Interviewer: The target is flavin reductase from Alphaproteobacteria: MSVEKDQFRAAMARMGAAVSIITSDGPAGRHGMTVSAVCSVTDQPATLLACINRSSRGYGTLKSNGIVCVNILAPQHEGLCRLFATPGAPTVERFADETEWDTLKTGAPVLRDAAVALDCTVDAINDVGTHGVLFARVQAIRMNERADGLIYFARAFHHLSPPAALRAPAAD

The starting minibinder is: GLAPEEQAWLRHIREMARAAGYGEERVEEIAARGLEYFNSPEGQDLPIRSAEPSDEQVDEVFQKLAR

Computed backbone of the complex, before any changes:
């Protein structure tokens, strides 16, 4: 017997996690979706994983394009986080403000003011039940050292500031 | 005014209600419940943790809203 779905979800809601938008563009077109299951795998070579719903429109798109950017979100992105998670929100509405997006190395859309952008090529996707575990090799990084953290915990957004001693100086 | 994500959600819920054959008064009742759900802790959690919920998961939510 396995644990009940609702019990598992309730338990995982108490695991505080950064939230990200994973984005792609290429032969299959542009797509992006909110994810909370992102993990560092190794730094030799720099590799992360993300878990993607196999039933989503985005699964096939990301797999076909072979590139992704993991855009780790900051507090101002709560609305964007929800929009990219909203069933029925089409790509044109998700990316409506073209000034929010540029590129780094792969061509995947990069959120300009993300707390961190990890621009990647896809190495492999391993399917597990309803989700694929996407393994991605990091090709370029952009960091916004002034950004506060956005955490999802106990079914709510939380804002975290770095300690004052670690806060990045104002940019010029 | 409604945030862009709220507008997108309500459009989707109204489309599902009309496809299910509900009249417009009932469609708007379901949409009102849908907005309340969307802004609740549970309604926020499902799409964030699911990495873009499946059509089946969305339909389960819709059925509860339509009760």
């Amino acid at each position: 017997m396995s644990v009940e779905k609702d019990q598992f979800r309730a338990a995982m809601a108490r695991m505080g996690a950064a939230v990200s938008i994973i984005t792609s563009d290429g032969p299959a077109g542009r797509h992006g979706m909110t994810v909370s299951a992102v993990c560092s795998v190794t730094d030799q070579p720099a590799t992360l994983l993300a878990c993607i719903n196999r039933s989503s429109r985005g699964y096939g798109t990301l797999k076909s394009n072979g590139i992704v950017c993991v855009n780790i979100l900051a507090p101002q992105h709560e609305g964007l986080c929800r929009l990219f998670a909203t069933p029925g929100a089409p790509t044109v509405e998700r990316f409506a403000d073209e000034t929010e997006w540029d590129t780094l190395k792969t061509g995947a859309p990069v959120l300009r003011d993300a707390a961190v952008a990890l621009d990647c090529t896809v190495d492999a996707i391993n399917d597990v039940g309803t989700h694929g575990v996407l393994f991605a090799r990091v090709q370029a990084i952009r960091m916004n050292e002034r950004a506060d953290g956005l955490i999802y915990f106990a079914r709510a957004f939380h804002h975290l500031s770095p300690p004052a001693a670690l806060r990045a100086p104002a940019a010029d | 005014g409604l945030a862009p994500e709220e507008q997108a959600w309500l459009r989707h819920i109204r489309e599902m209600a009309r496809a299910a054959g509900y009249g417009e008064e009932r469609v708007e009742e379901i949409a009102a419940r849908g907005l309340e759900y969307f802004n609740s802790p549970e309604g926020q959690d499902l799409p964030i943790r699911s990495a873009e919920p499946s059509d089946e998961q969305v339909d389960e939510v819709f059925q509860k809203l339509a009760r």

Designer: All structures and binding changes here are computed predictions, unconfirmed by measurement.

Interviewer: What does P41N/I48V do?

Designer: It ranks far worse than the start, with no reliable pose. In the binder's third helix, Pro41 only grazes the target, but Ile48 rests against target Cys81, Tyr152 and Phe157. Valine may underfill that hydrophobic site, though either mutation could be responsible.

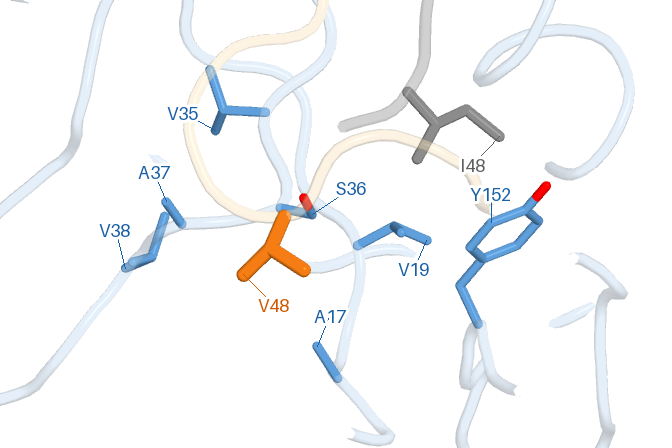
I48V overlaid on the earlier pose near target Ser36 and Tyr152, with the old side chain gray, the new orange and target residues blue. The close-ups each come from a single predicted structure, whose polar contacts are dashed; the text goes by what most predictions agree on, which may be fewer bonds.

Interviewer: And Q44F/E52I?

Designer: That is expected to hurt. Phe44 broadens the third helix's packing, but the pose shifts. In the following loop, Glu52 had salt bridges to target Arg57 and Arg94 and a hydrogen bond to His31. Isoleucine just lies against target Met33 and Ala85, so the lost polar contacts may outweigh the packing.

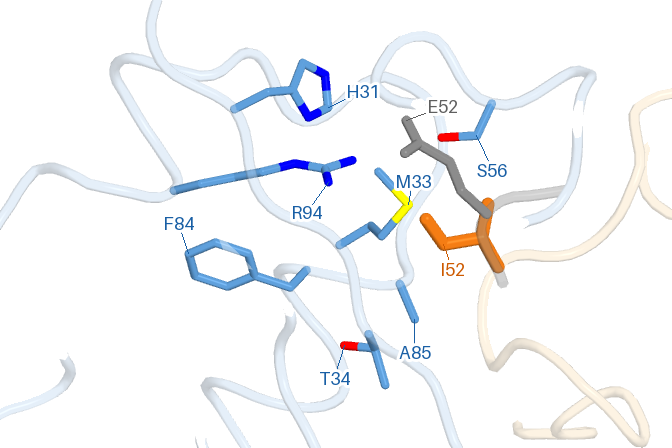
E52I near target His31, Met33 and Arg94.

Interviewer: What about N39M/P41R?

Designer: Binding is predicted to weaken sharply, and the pose becomes uncertain. Asn39, in the second helix, hydrogen-bonded to target Arg82, which methionine does poorly. Arg41 could also repel target Arg155.

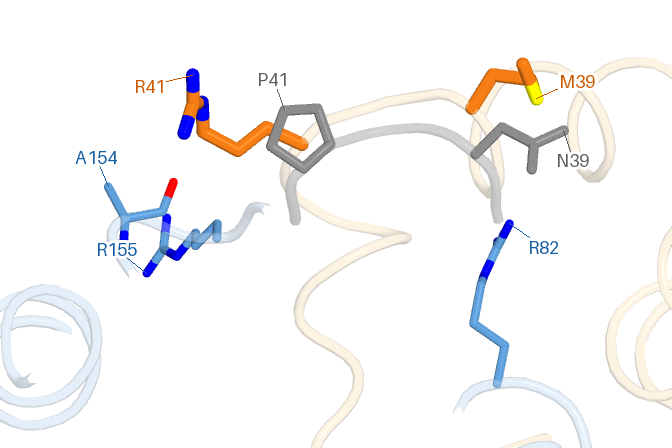
N39M/P41R overlaid on the earlier pose near target Arg82 and Arg155.

Interviewer: How does Q44E fare alone?

Designer: It ranks far worse, without a dependable pose. Gln44 lay against target Arg82, where an acid looks suitable, so the contacts don't explain this.

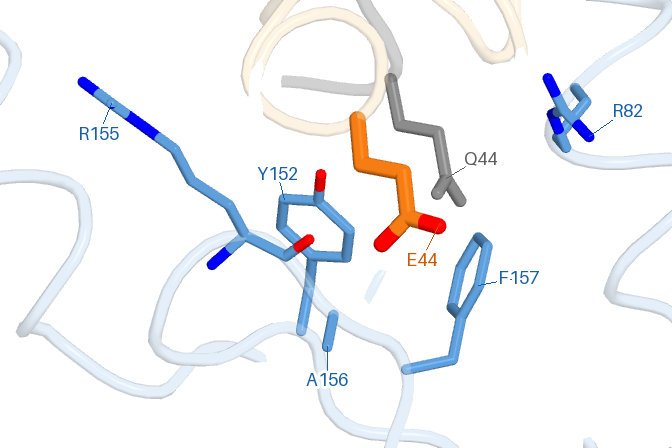
Q44E overlaid on the earlier pose near target Arg82 and Tyr152.

Interviewer: And W9F/D45Q?

Designer: It is expected to hurt badly, and the binder has no clear placement. Trp9, in the first helix, covered target Pro87, while Asp45, in the third, paired with target Arg155. The smaller ring, the lost charge or both could matter.

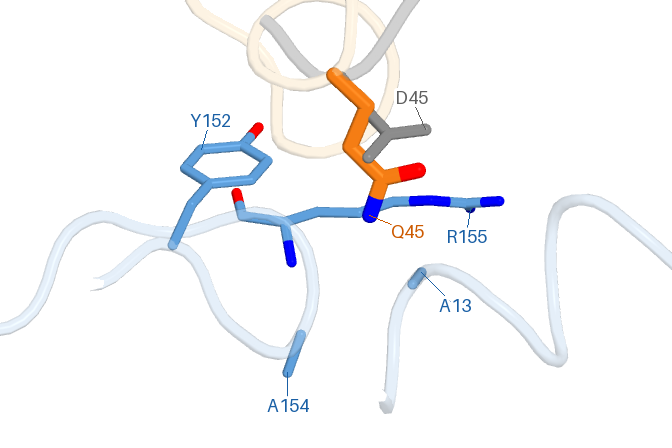
D45Q overlaid on the earlier pose near target Tyr152 and Arg155.

Interviewer: What happens with Q44E/A51G?

Designer: This ranks better and becomes the working design. Glu44 forms a salt bridge with target Arg82, hydrogen-bonds to Tyr152 and lies against Phe157. In the binder's loop, Ala51 brushed a stretch of target surface, while glycine only skims Thr34 and Asn53. Since Q44E alone fared poorly, glycine's small size or flexibility may let the binder settle so that the acid can engage.

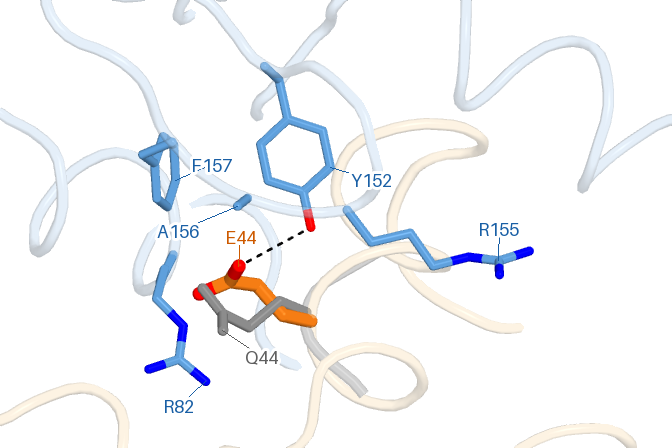
Q44E near target Arg82, Tyr152 and Phe157.

Interviewer: What does F38Y do to that design?

Designer: It is predicted to weaken binding greatly. This second-helix residue keeps its contacts with target Arg82 and adds a hydrogen bond to Thr86. However, binder Ile48 loses its backbone bond to target Ser36, and binder Arg49 its bonds to the target backbone at Ala13 and Tyr152. Accommodating the hydroxyl may disturb the third helix.

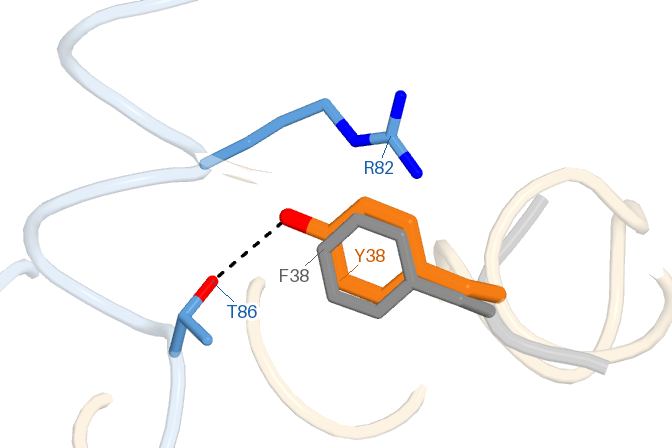
F38Y near target Arg82 and Thr86.

Interviewer: And P53V?

Designer: It ranks about the same, so proline stays. Either side chain in this binder loop rests on target Pro87, suggesting that both supply enough nonpolar surface.

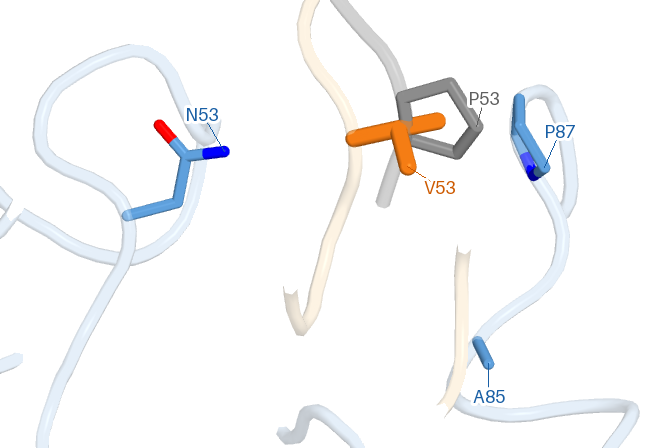
P53V near target Ala85 and Pro87.

Interviewer: How about R11M/P47F?

Designer: The pair is expected to hurt. In the third helix, Phe47 reaches target Pro87 as well as Ala85, which proline already touched. But the first helix loses Arg11's salt bridge to target Glu93, and binder Glu44 loses its bond to target Tyr152. The added packing may not repay those losses.

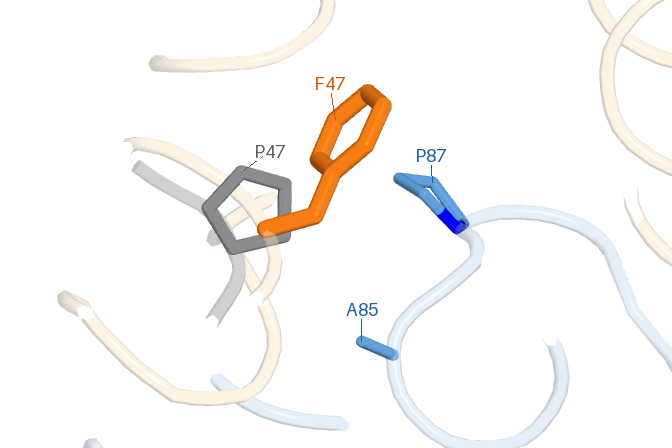
P47F near target Ala85 and Pro87.

Interviewer: And W9M/D45P?

Designer: That variant ranks far worse and has no trustworthy pose. Methionine removes the broad ring over target Pro87. Proline removes the acid facing target Arg155 and may distort the binder's third helix.

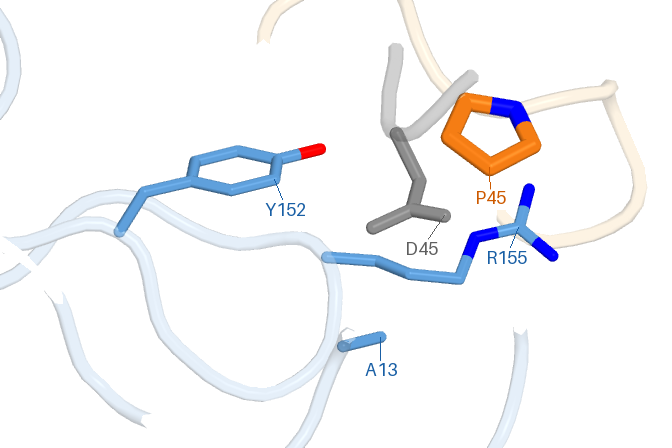
D45P near target Tyr152 and Arg155.

Interviewer: What about P47M?

Designer: It is predicted to strengthen binding and is carried forward. The contact moves from target Ala85 to Pro87, and binder Glu5 gains a salt bridge with target Arg82, although binder Ile48 and Ser50 lose backbone hydrogen bonds. A flexible, nonpolar side chain plausibly fits this target loop better than proline.

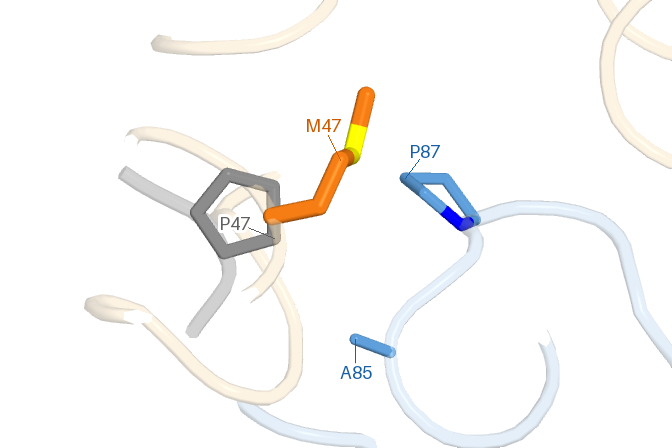
P47M near target Ala85 and Pro87.

Interviewer: And A8S/E44N?

Designer: It ranks worse. In the first helix, Ser8 swaps packing on target Ala89 for a hydrogen bond to Glu93. Binder Asn44 bonds to the backbone of target Arg155 but gives up the Arg82 salt bridge and the Phe157 contact. Shortening and neutralizing that side chain may be the cost, though the two mutations aren't separated.

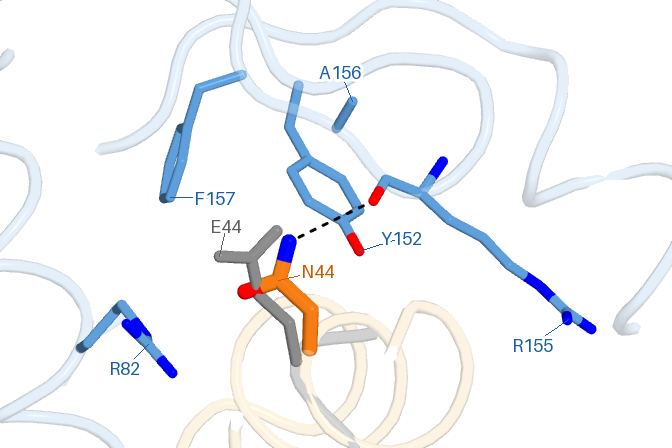
E44N near target Arg82, Tyr152 and Arg155.

Interviewer: What does R11F/R49Q do?

Designer: Predicted binding weakens a great deal. Phe11 finds nothing to replace the salt bridge with target Glu93. In the third helix, Gln49 keeps arginine's bond to the backbone of target Arg9 but packs less, and binder Glu44 loses touch with target Tyr152. Either arginine could be important.

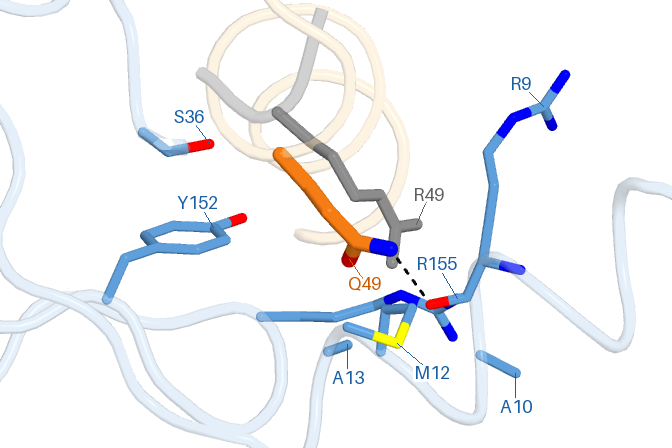
R49Q near target Arg9, Ala13 and Tyr152.

Interviewer: And P53V/R67Q?

Designer: This is expected to help, and the working design takes both. Val53 still rests on target Pro87, while binder Ser50, Gly51 and Glu52 gain hydrogen bonds to target His131, Asn53 and His31, respectively. Position 67, at the binder's tail, has no lasting contact either way. P53V alone was neutral before Met47 arrived, so neither mutation can take the credit.

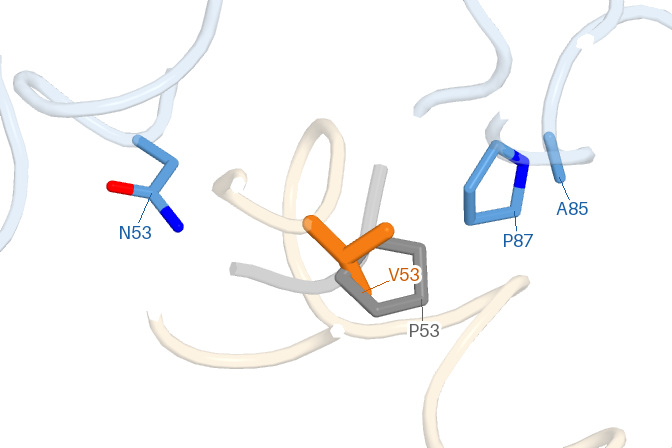
P53V near target Asn53 and Pro87.

Interviewer: How does Y22F/F38Y compare?

Designer: It ranks worse. Position 22, in a binder loop, stays off the target. Tyr38 again hydrogen-bonds to target Thr86 and also packs against Arg82. These contacts don't explain the decline, but both variants with Tyr38 now point toward keeping phenylalanine.

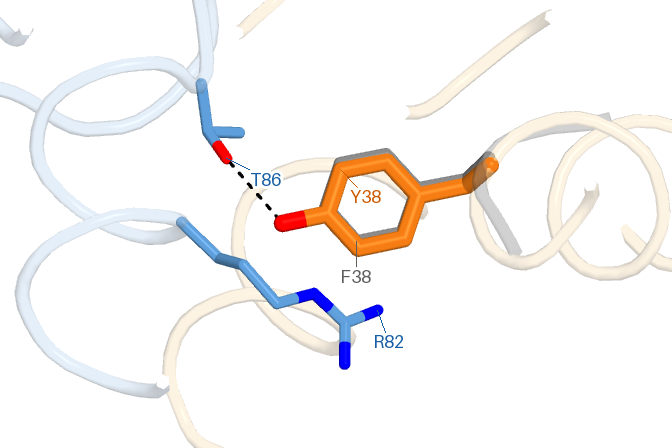
F38Y near target Arg82 and Thr86.

Interviewer: What about P4V/Q57N?

Designer: It is expected to hurt considerably. Position 4, in the first helix, only grazes target Leu83 with either residue. In the fourth helix, Gln57 hydrogen-bonded to target Asn53, which the shorter asparagine apparently cannot reach. Binder Gly51 also loses its bond to that residue, and binder Arg49 loses bonds to the target backbone, suggesting a wider disturbance.

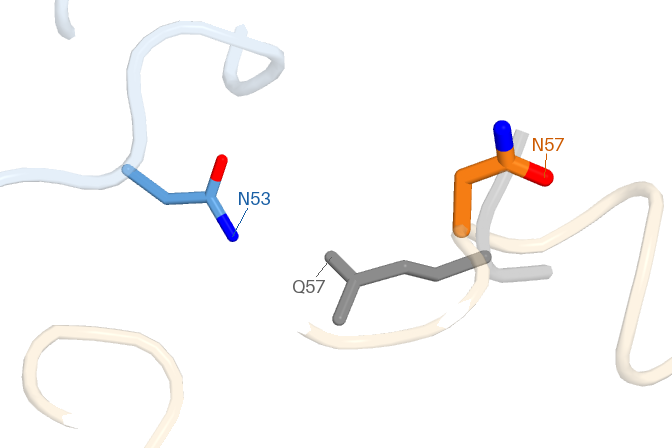
Q57N near target Asn53.

Interviewer: And L10A/A66L?

Designer: Predicted binding is essentially unchanged, so neither is kept. These positions, in the binder's first and fourth helices, make no persistent target contact before or after.

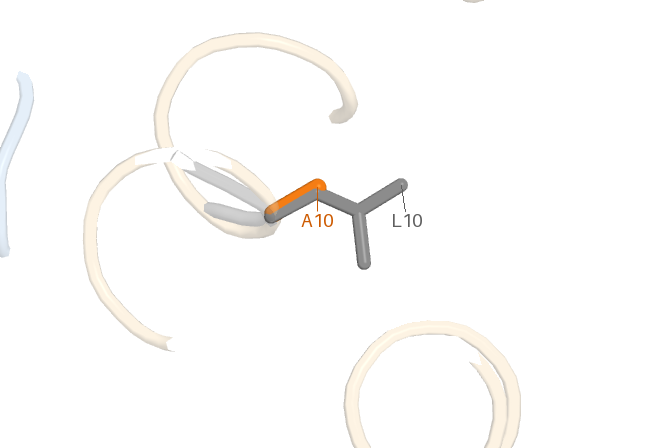
L10A, with no target residue close enough to draw.

Interviewer: What about A66L alone?

Designer: It ranks about level with the working design. The larger side chain still doesn't engage the target.

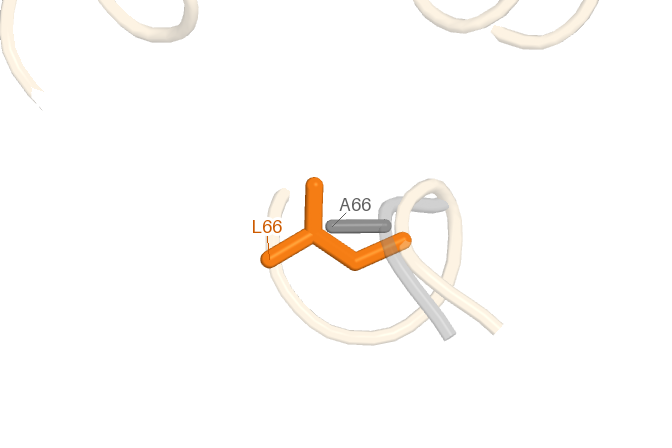
A66L, with no target residue nearby.

Interviewer: And L10A alone?

Designer: It is expected to make little difference and isn't adopted. Ala10 stays clear of the target, though binder Phe38 regains contact with target Arg82. The earlier pair therefore doesn't seem to hide opposing effects.

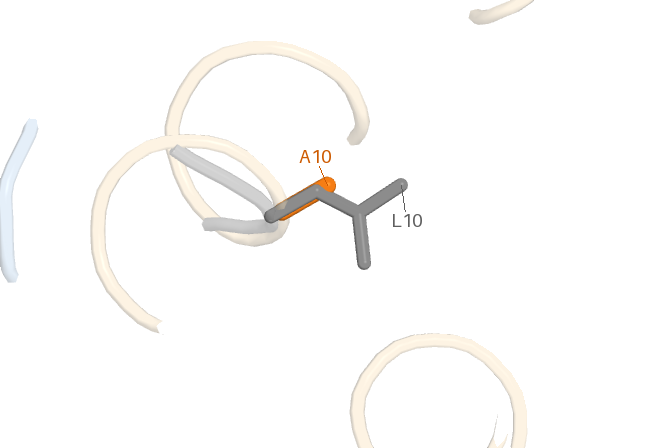
L10A, with no target residue nearby.

Interviewer: Which design is best overall?

Designer: The one carrying Q44E/P47M/A51G/P53V/R67Q, which ranks far better than the start and has a confidently predicted interface: GLAPEEQAWLRHIREMARAAGYGEERVEEIAARGLEYFNSPEGEDLMIRSGEVSDEQVDEVFQKLAQ

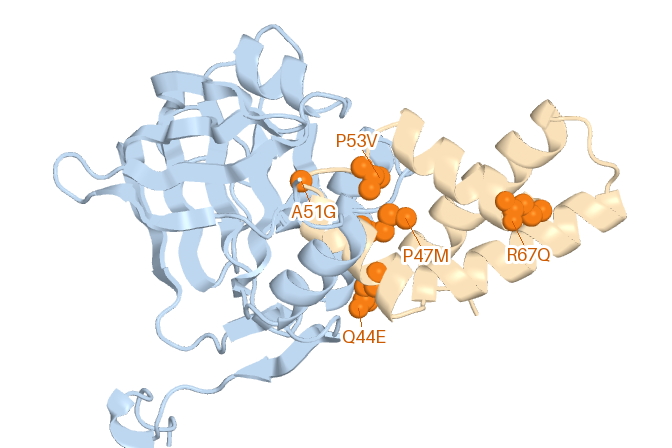
The final complex, with the target pale blue, the binder pale orange and the changed side chains as orange spheres.

Interviewer: So what does this target want from a binder?

Designer: The predictions favor nonpolar cover for target Pro87, supplied by binder Trp9, Met47, Val53 and Val58, with Ile48 against target Tyr152 and Phe157 and Phe38 beside target Thr86.

Around that, they favor complementary charges: binder Glu5 and Glu44 at target Arg82, Asp45 near target Arg155, Glu52 at target Arg94, and Arg11 at target Glu93. Glu44 is favored only in company with Gly51. Binder Asn39, Arg49 and Gln57 add hydrogen bonds to target Arg82, the target backbone and target Asn53, respectively.

They disfavor tyrosine at binder position 38, and variants that replace Pro41, trade interface charges for neutral groups or shorten the side chains at 9, 48, 49 or 57. Most of that evidence comes from paired mutations, so individual blame is uncertain. The mutations at 10 and 66, away from the target, offer no predicted gain.